Designing a nanobody against a conjugal transfer protein

The target is a conjugal transfer protein, and the chain used here may be a single domain of it. The binder is a nanobody of 125 residues.

Target sequence: MATTQLIQRDMGRTMLIVKANGGTVTVEKKAGDSWVVTDTLAKDGGYLLELGSSYTRITPTAGAYFEVTR

Starting nanobody sequence: QVQLVESGGGVVQTGDSLMLSCTVSGHISSRDPMGWFRQTPRKQREFVAAIGGNGEMEIYGNSVKGRFTVSRDNAKNMVYLRMNSLKPEDTAVYFCAVSILRVVLLQEPEDYNYWGQGTQVTVSS

The site consists of target strand residues R13 to M15, T38, D39, L41 and G45 to E50, with loop residues M11, G12, K43 and D44. Numbering runs sequentially along each chain and follows no antibody scheme. All structures and changes in binding described here come from computation, and none has been measured.

In the starting model, the nanobody's CDR3 loop lies along a target strand, with backbone hydrogen bonds from binder R102, V104 and L106 to target E50, L48 and G46, respectively. Binder R31, R102 and E108 form salt bridges with target E50, D39 and K43. Each trial makes one or more replacements in the current lead, the best design so far, and is compared with it.

What does L101R do in CDR3? It is predicted to boost binding, and the variant becomes the current lead. Leucine and arginine alike only graze target R13, so the contacts do not explain the gain.

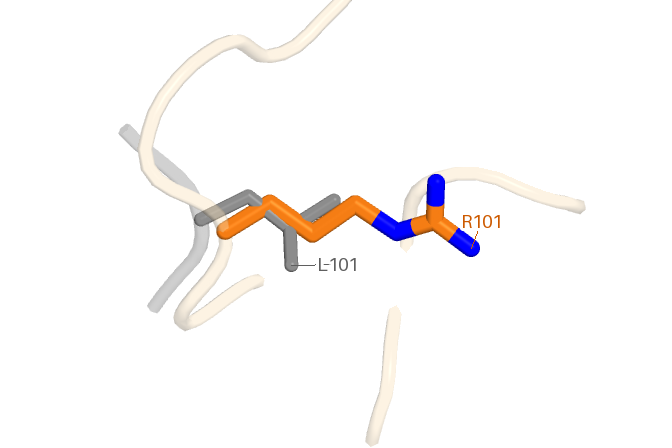
Close-up of L101R, with the old side chain gray and the new one orange; target residues, blue in these close-ups, are too distant to be drawn here. Here and below, any dashes link polar atoms that lie close in one sampled model; some don't hold up in repeat predictions, and the text doesn't count them.

How does E56R/Q107E fare? This variant is predicted to bind more tightly, and both replacements are carried forward. Binder position 56, in CDR2, has no lasting contact with the target before or after. In CDR3, E107 rests against target G45 and hydrogen bonds to the backbone of target G46, just as Q107 does. The unchanged contacts offer no explanation, and neither replacement can be credited alone.

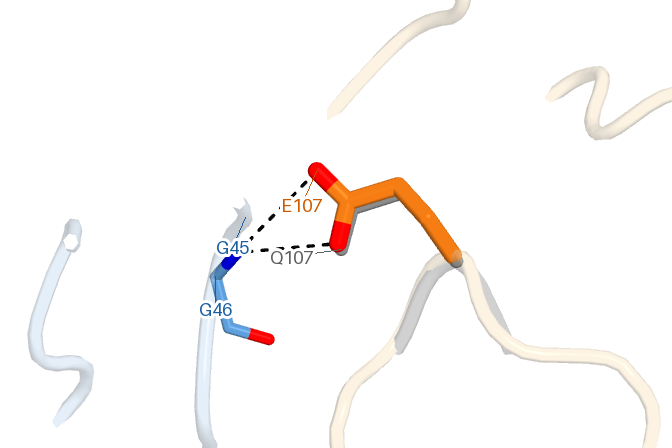
Close-up of Q107E with target G45 and G46.

What follows from P33Y/R101S? Binding is predicted to diminish sharply, and the lead stands. In the lead, P33 of CDR1 lies against target L48, and the backbone of binder R101 hydrogen bonds to target R13. The variant cannot be placed reliably on the target. Tyrosine may be too bulky for the proline's place, but the serine could also be responsible.

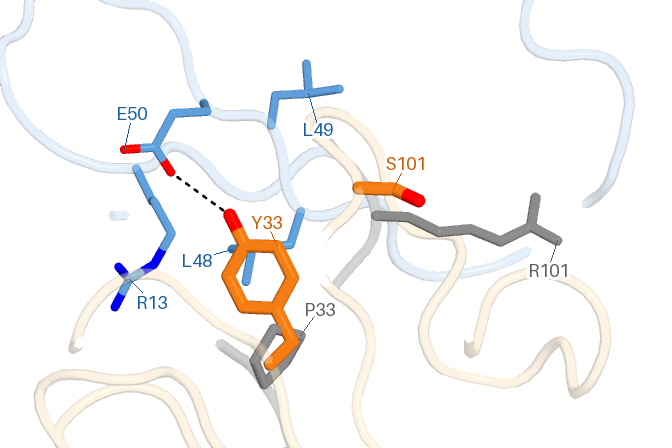
Close-up of P33Y/R101S with target R13, L48, L49 and E50.

What happens with R31T/P33V/G52T? The design is predicted to bind more tightly and takes over as the current lead. Binder position 31 gives up its salt bridge with target E50, but the threonine hydrogen bonds to that glutamate, nestles against it and target G12, and bonds through its backbone to target R13. Binder V33 reaches target R13 as well as L48, while T52 in CDR2 only skims those residues.

The surroundings shift too. Binder I59 now meets target M15 and L48, and the backbone bond between binder R102 and target E50, absent from the preceding lead, returns. Binder M57 leaves target T14 and R70, and binder E107 stops resting on target G45. Compact side chains may let the nanobody settle more snugly, though the credit belongs to the set.

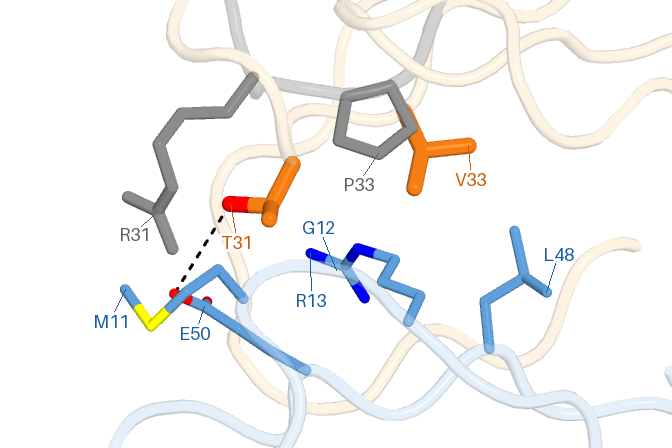
Close-up of R31T/P33V, with the old binder laid onto the new pose, showing target M11, G12, R13, L48 and E50.

What is the effect of I59L in CDR2? It is predicted to diminish binding and is not kept. Leucine still touches target M15 and L48, but binder V33 loses target R13, and binder L106 loses its close fit against target G46. The two side chains are isomers, so the position of the branch seems to matter for how neighboring residues sit.

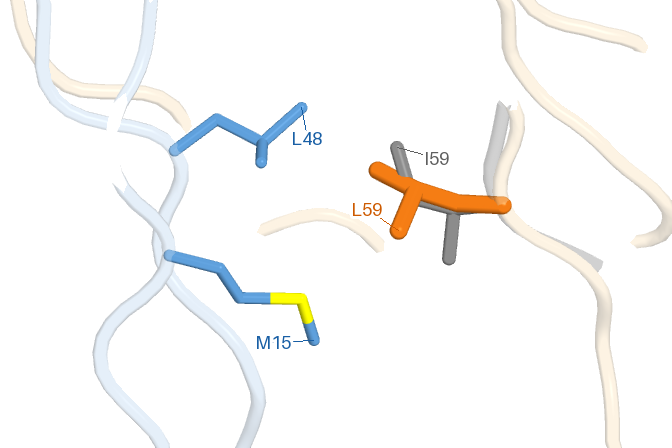
Close-up of I59L with target M15 and L48.

How does the CDR3 replacement R102V turn out? The variant is predicted to bind far more weakly and is set aside. Valine preserves the backbone hydrogen bonds to target R13 and E50, but loses the arginine's salt bridge with target D39 and its contact with target T38. With only one residue changed, this is good evidence that the long, positive side chain contributes something the backbone cannot.

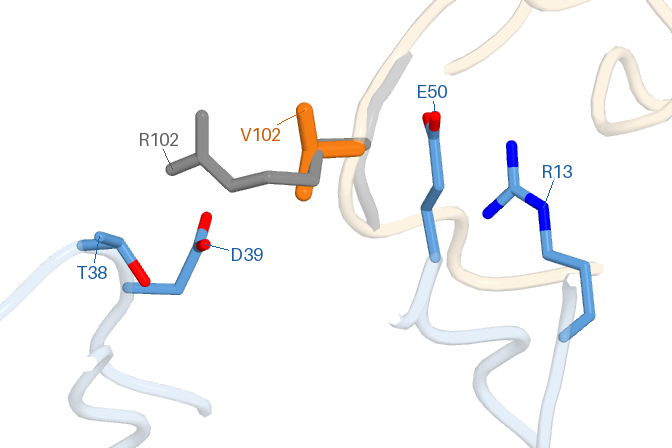
Close-up of R102V with target R13, T38, D39 and E50.

And R101P, one position earlier? It is predicted to diminish binding greatly, so the lead is unchanged. Binder R101 engages target R13 through its backbone, and the proline variant yields no dependable model of the complex. Proline restricts backbone angles and has no amide hydrogen, which may disturb the loop just where it joins the target strand.

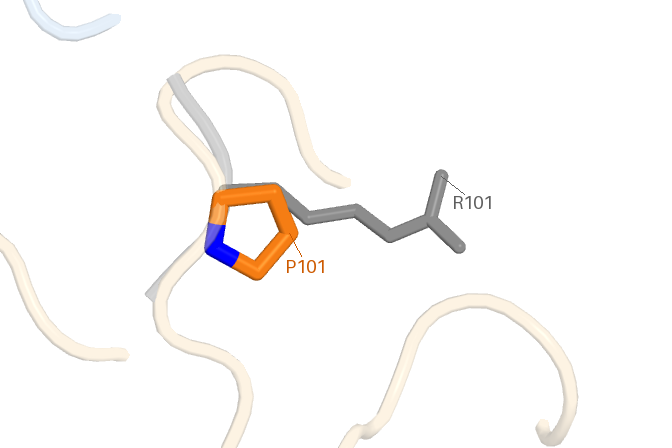
Close-up of R101P, with no target residue near enough to be drawn.

What comes of T31R/I100T/R102K? This design is predicted to bind more weakly and is dropped. Binder R31 regains the salt bridge with target E50 but loses the threonine's contact with target G12. Binder position 100 stays out of steady contact. Binder K102 keeps the backbone bond to target E50 and leans on that residue, yet loses target R13, T38 and D39. Lysine's charge alone appears not to reproduce arginine's longer reach and broad hydrogen-bonding tip, although the replacements are not separated here.

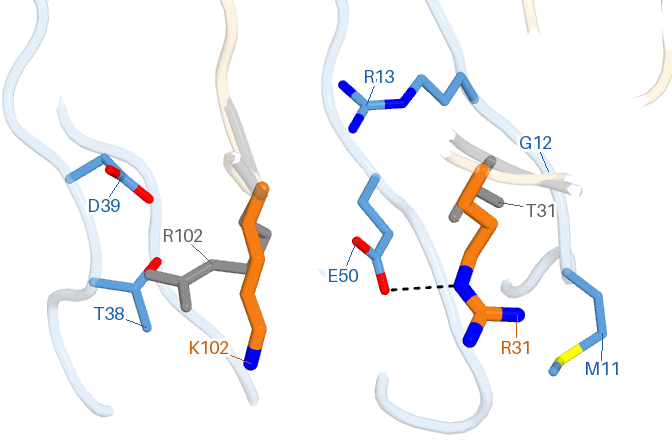
Close-up of T31R/R102K with target M11, G12, R13, T38, D39 and E50.

How does L106R in CDR3 compare with the lead? It is predicted to bind much more weakly and is discarded. Binder L106 sits among target M15, G46 and L48 while pairing its backbone with G46. With arginine, no trustworthy bound arrangement emerges. A long, charged side chain is probably a poor match for this largely nonpolar patch.

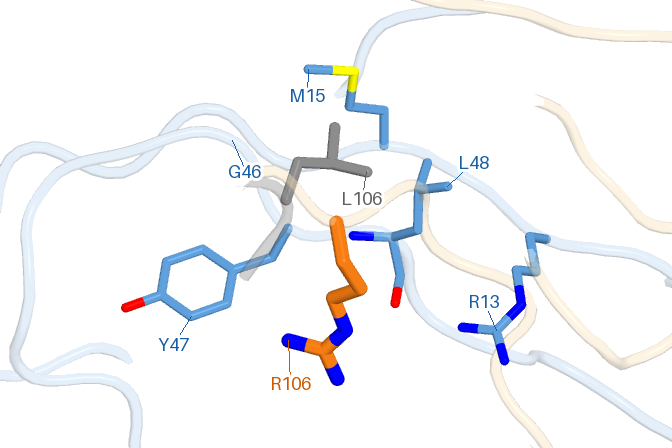
Close-up of L106R, laid onto the earlier design's pose, with target R13, M15, G46, Y47 and L48.

What does L105I do next door? It is predicted to diminish binding severely and is not adopted. Binder L105 lies against target K43, G45 and Y47, whereas the isoleucine variant has no reliable placement. Size and hydrophobicity are almost unchanged, so shape is the likely cause: isoleucine branches closer to the backbone and may not fit the same space.

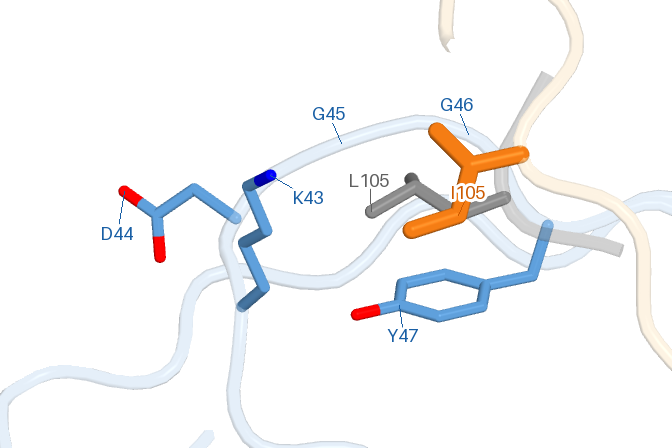
Close-up of L105I with target K43, D44, G45, G46 and Y47.

Where does T52Y/R102S leave the design? It is predicted to bind more weakly, and the lead stays. Binder Y52 makes fuller contact with target R13 and L48 than threonine does, but binder M57 loses those same residues and binder T31 loses target G12. Binder S102 retains only the backbone bond to target E50, giving up target R13, T38 and D39. The tyrosine may be taking over a neighbor's contacts more than adding new ones, while the salt bridge is again missing.

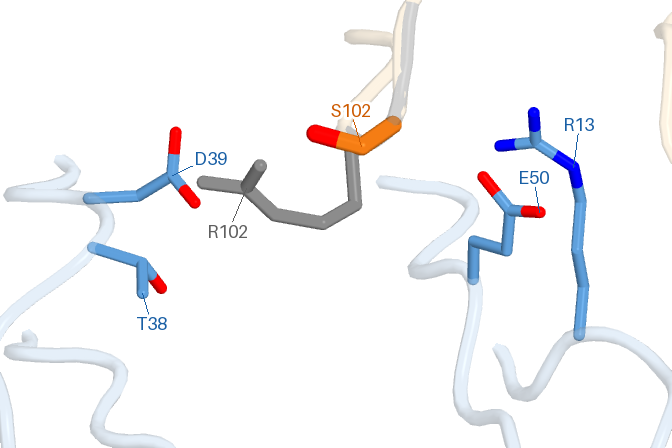
Close-up of R102S with target R13, T38, D39 and E50.

What about M57I/L106R? The pair is predicted to diminish binding steeply and is rejected. In the lead, M57 touches target R13 and L48, and L106 covers the patch around target M15. The variant finds no convincing position on the target. L106R does the same by itself, so this trial says little about isoleucine at binder position 57.

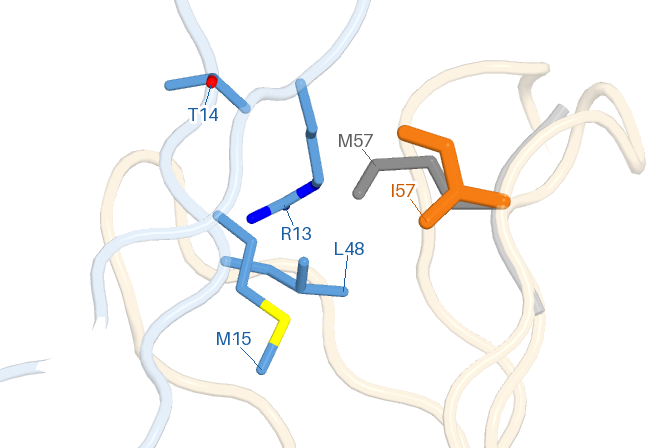
Close-up of M57I, laid onto the earlier design's pose, with target R13, T14, M15 and L48.

How do things change with T31I/R102L? The variant is predicted to bind far more weakly and goes no further. Binder I31 still touches target E50, but has no hydroxyl to hydrogen bond with it and loses target G12. Binder L102 keeps its backbone bonds and lies against target E50, while losing target T38 and D39. Both replacements remove a polar partner from an acidic target residue, which plausibly explains the decline.

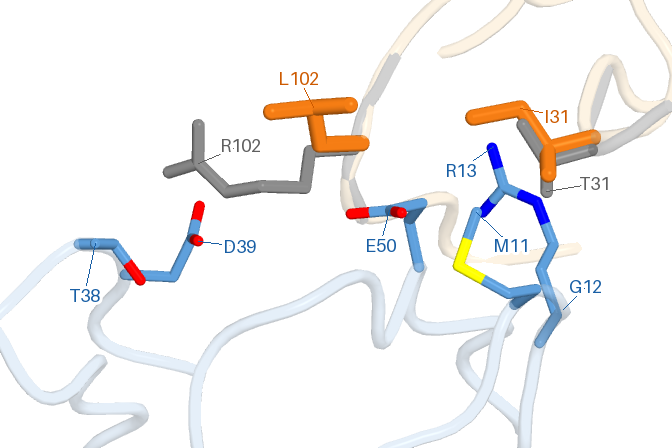
Close-up of T31I/R102L with target M11, G12, R13, T38, D39 and E50.

What results from M57V/V103K/L105W? Binding is predicted to diminish greatly, leaving the lead in place. Binder V57 trades target R13 and L48 for M15. Binder K103 gains a salt bridge with target D39 but loses the valine's contact with target L49. Binder W105 keeps the leucine's partners and extends to target V18, L41 and G46.

Elsewhere, binder T52 gains target L48 and binder E107 gains target G45 and G46, but binder T31 loses target G12 and E50. The bulkier CDR3 may shift the nanobody at the expense of CDR1. Whatever the cause, new contacts do not guarantee a better prediction.

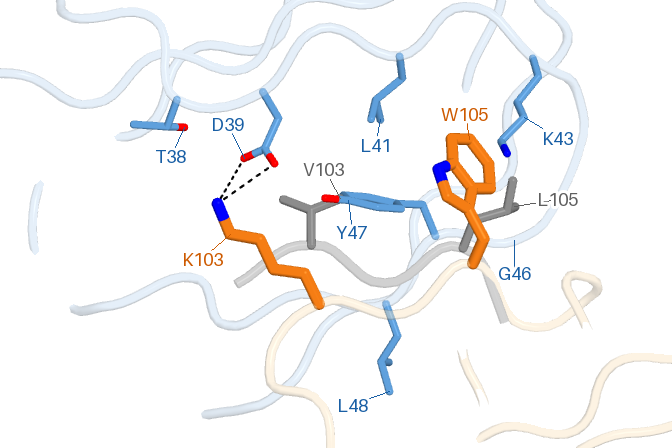
Close-up of V103K/L105W with target T38, D39, L41, K43, G46, Y47 and L48.

How does S30Y/M57Q/R101L perform? It is predicted to bind more weakly and is not retained. In CDR1, Y30 rests on target M11 and hydrogen bonds to its backbone, where serine hardly reaches. Binder Q57 adds a hydrogen bond to the backbone of target R13 but loses target L48. Binder L101 keeps its backbone bond to target R13, and binder V103 loses target D39 and Y47. The lost packing may outweigh the new bonds, and undoing the earlier L101R may also contribute.

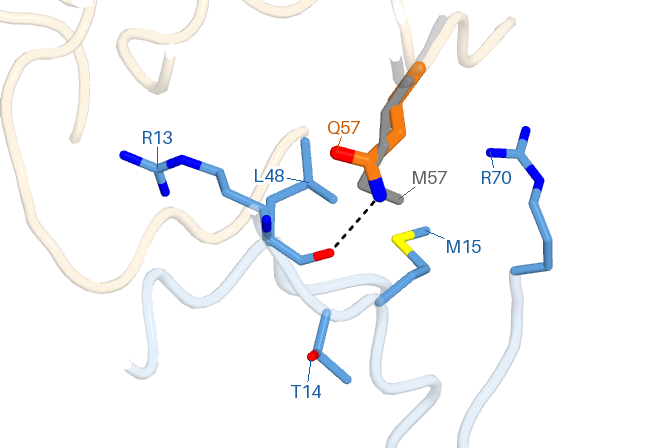
Close-up of M57Q with target R13, T14, M15, L48 and R70.

What does T31S/I59P/L106H bring? The combination is predicted to diminish binding, so the lead holds. Binder S31 keeps only its backbone bond to target R13, and binder P59 touches target M15 but no longer L48. Binder H106 preserves the leucine's contacts and adds a hydrogen bond to the backbone of target G46. Binder T52 moves against target R13 and L48, while binder M57 exchanges target R13 for M15. Histidine seems to be accommodated, so the cost may lie at the other positions, though none is isolated.

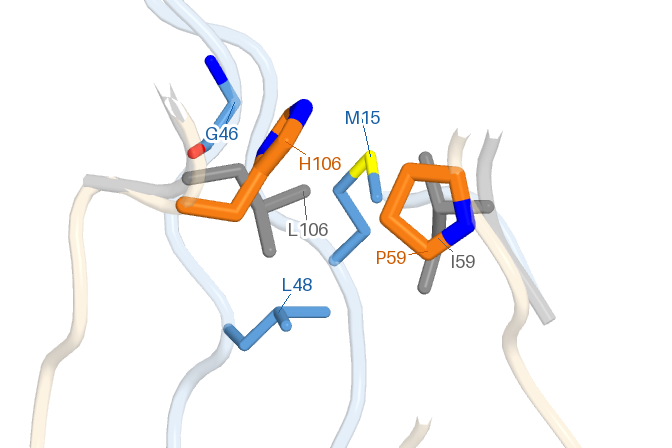
Close-up of I59P/L106H with target M15, G46 and L48.

What is the outcome of V104L/L106S? The design is predicted to bind much more weakly and is abandoned. In the lead, these CDR3 residues pair their backbones with target L48 and G46, and the variant cannot be positioned with any certainty. Serine would leave the nonpolar patch at target M15 and L48 less covered, while leucine is less inclined than valine to form a strand. Either could unsettle the pairing.

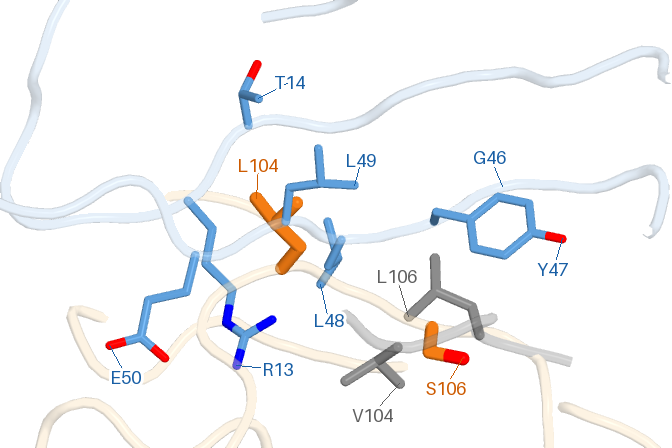
Close-up of V104L/L106S, laid onto the earlier design's pose, with target R13, T14, G46, Y47, L48, L49 and E50.

How does T31S/L105M play out? It is predicted to diminish binding by a wide margin and is not carried forward. Binder S31 this time keeps the bonds to target R13 and E50, but loses target G12. Binder M105 touches target K43 and Y47 but misses G45. These modest losses do not fully explain so large a drop, though both suggest a looser fit beside a target glycine.

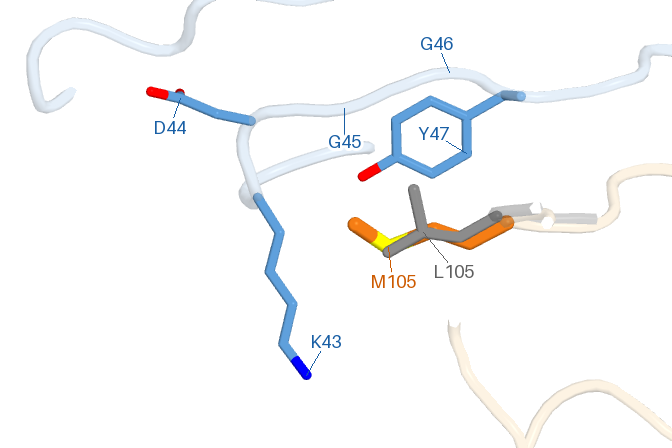
Close-up of L105M with target K43, D44, G45, G46 and Y47.

What happens with S30K/V33D/L106Y? The variant is predicted to bind far more weakly, and the lead remains. Binder S30 only brushes target M11, but V33 and L106 both lie against target L48. No credible complex is obtained for the variant. Aspartate would put a charge beside that leucine, and tyrosine may crowd the patch, but the blame cannot be divided among the replacements.

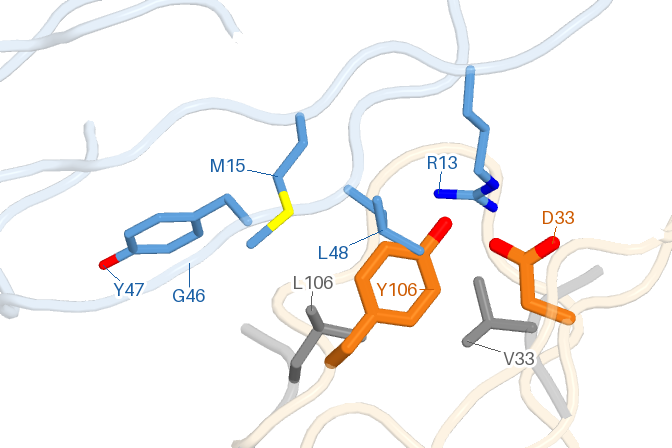
Close-up of V33D/L106Y, laid onto the earlier design's pose, with target R13, M15, G46, Y47 and L48.

The best design overall is the current lead, carrying R31T/P33V/G52T/E56R/L101R/Q107E. It is predicted to bind far more tightly than the starting nanobody, and its interface is modelled with confidence.

Final nanobody sequence: QVQLVESGGGVVQTGDSLMLSCTVSGHISSTDVMGWFRQTPRKQREFVAAITGNGRMEIYGNSVKGRFTVSRDNAKNMVYLRMNSLKPEDTAVYFCAVSIRRVVLLEEPEDYNYWGQGTQVTVSS

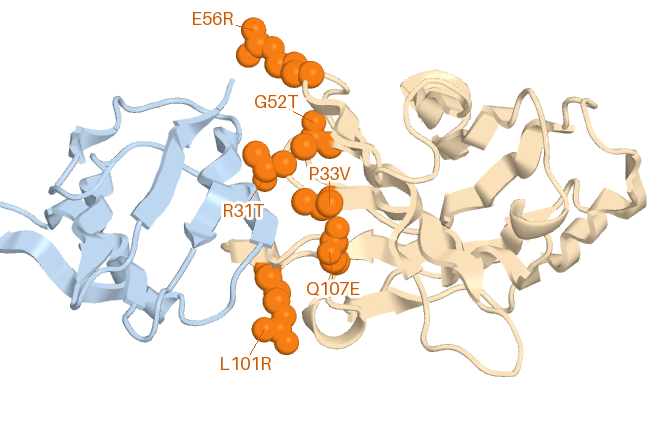
The whole final complex, with the target pale blue, the binder pale orange and the side chains that differ from the start shown as orange spheres.

For this target, the predictions favor a CDR3 that pairs its backbone with target E50, L48 and G46 through binder positions 102, 104 and 106. They favor arginine at 102, the only residue tried there that reaches target T38 and D39. Binder 105 does best with leucine against target K43, G45 and Y47, and binder 106 with leucine over target M15 and L48. The best design also keeps valine at 103 against target Y47 and L49, valine at 104, and E108 paired with target K43, although their side chains are never tested alone.

Around that strand, the predictions favor compact residues at binder 31, 33 and 52, as a set: T31 offers a hydroxyl to target E50, and V33 joins binder M57 and I59 around target L48. Arginine at binder 101 and the pair R56 and E107 are also favored, for reasons the contacts leave unclear. The predictions argue against proline at binder 101, arginine at 106, giving up the salt bridge at 102, and assuming that leucine and isoleucine are interchangeable at 59 or 105. Larger side chains and extra hydrogen bonds tend to fare poorly in designs that also lose existing close contacts.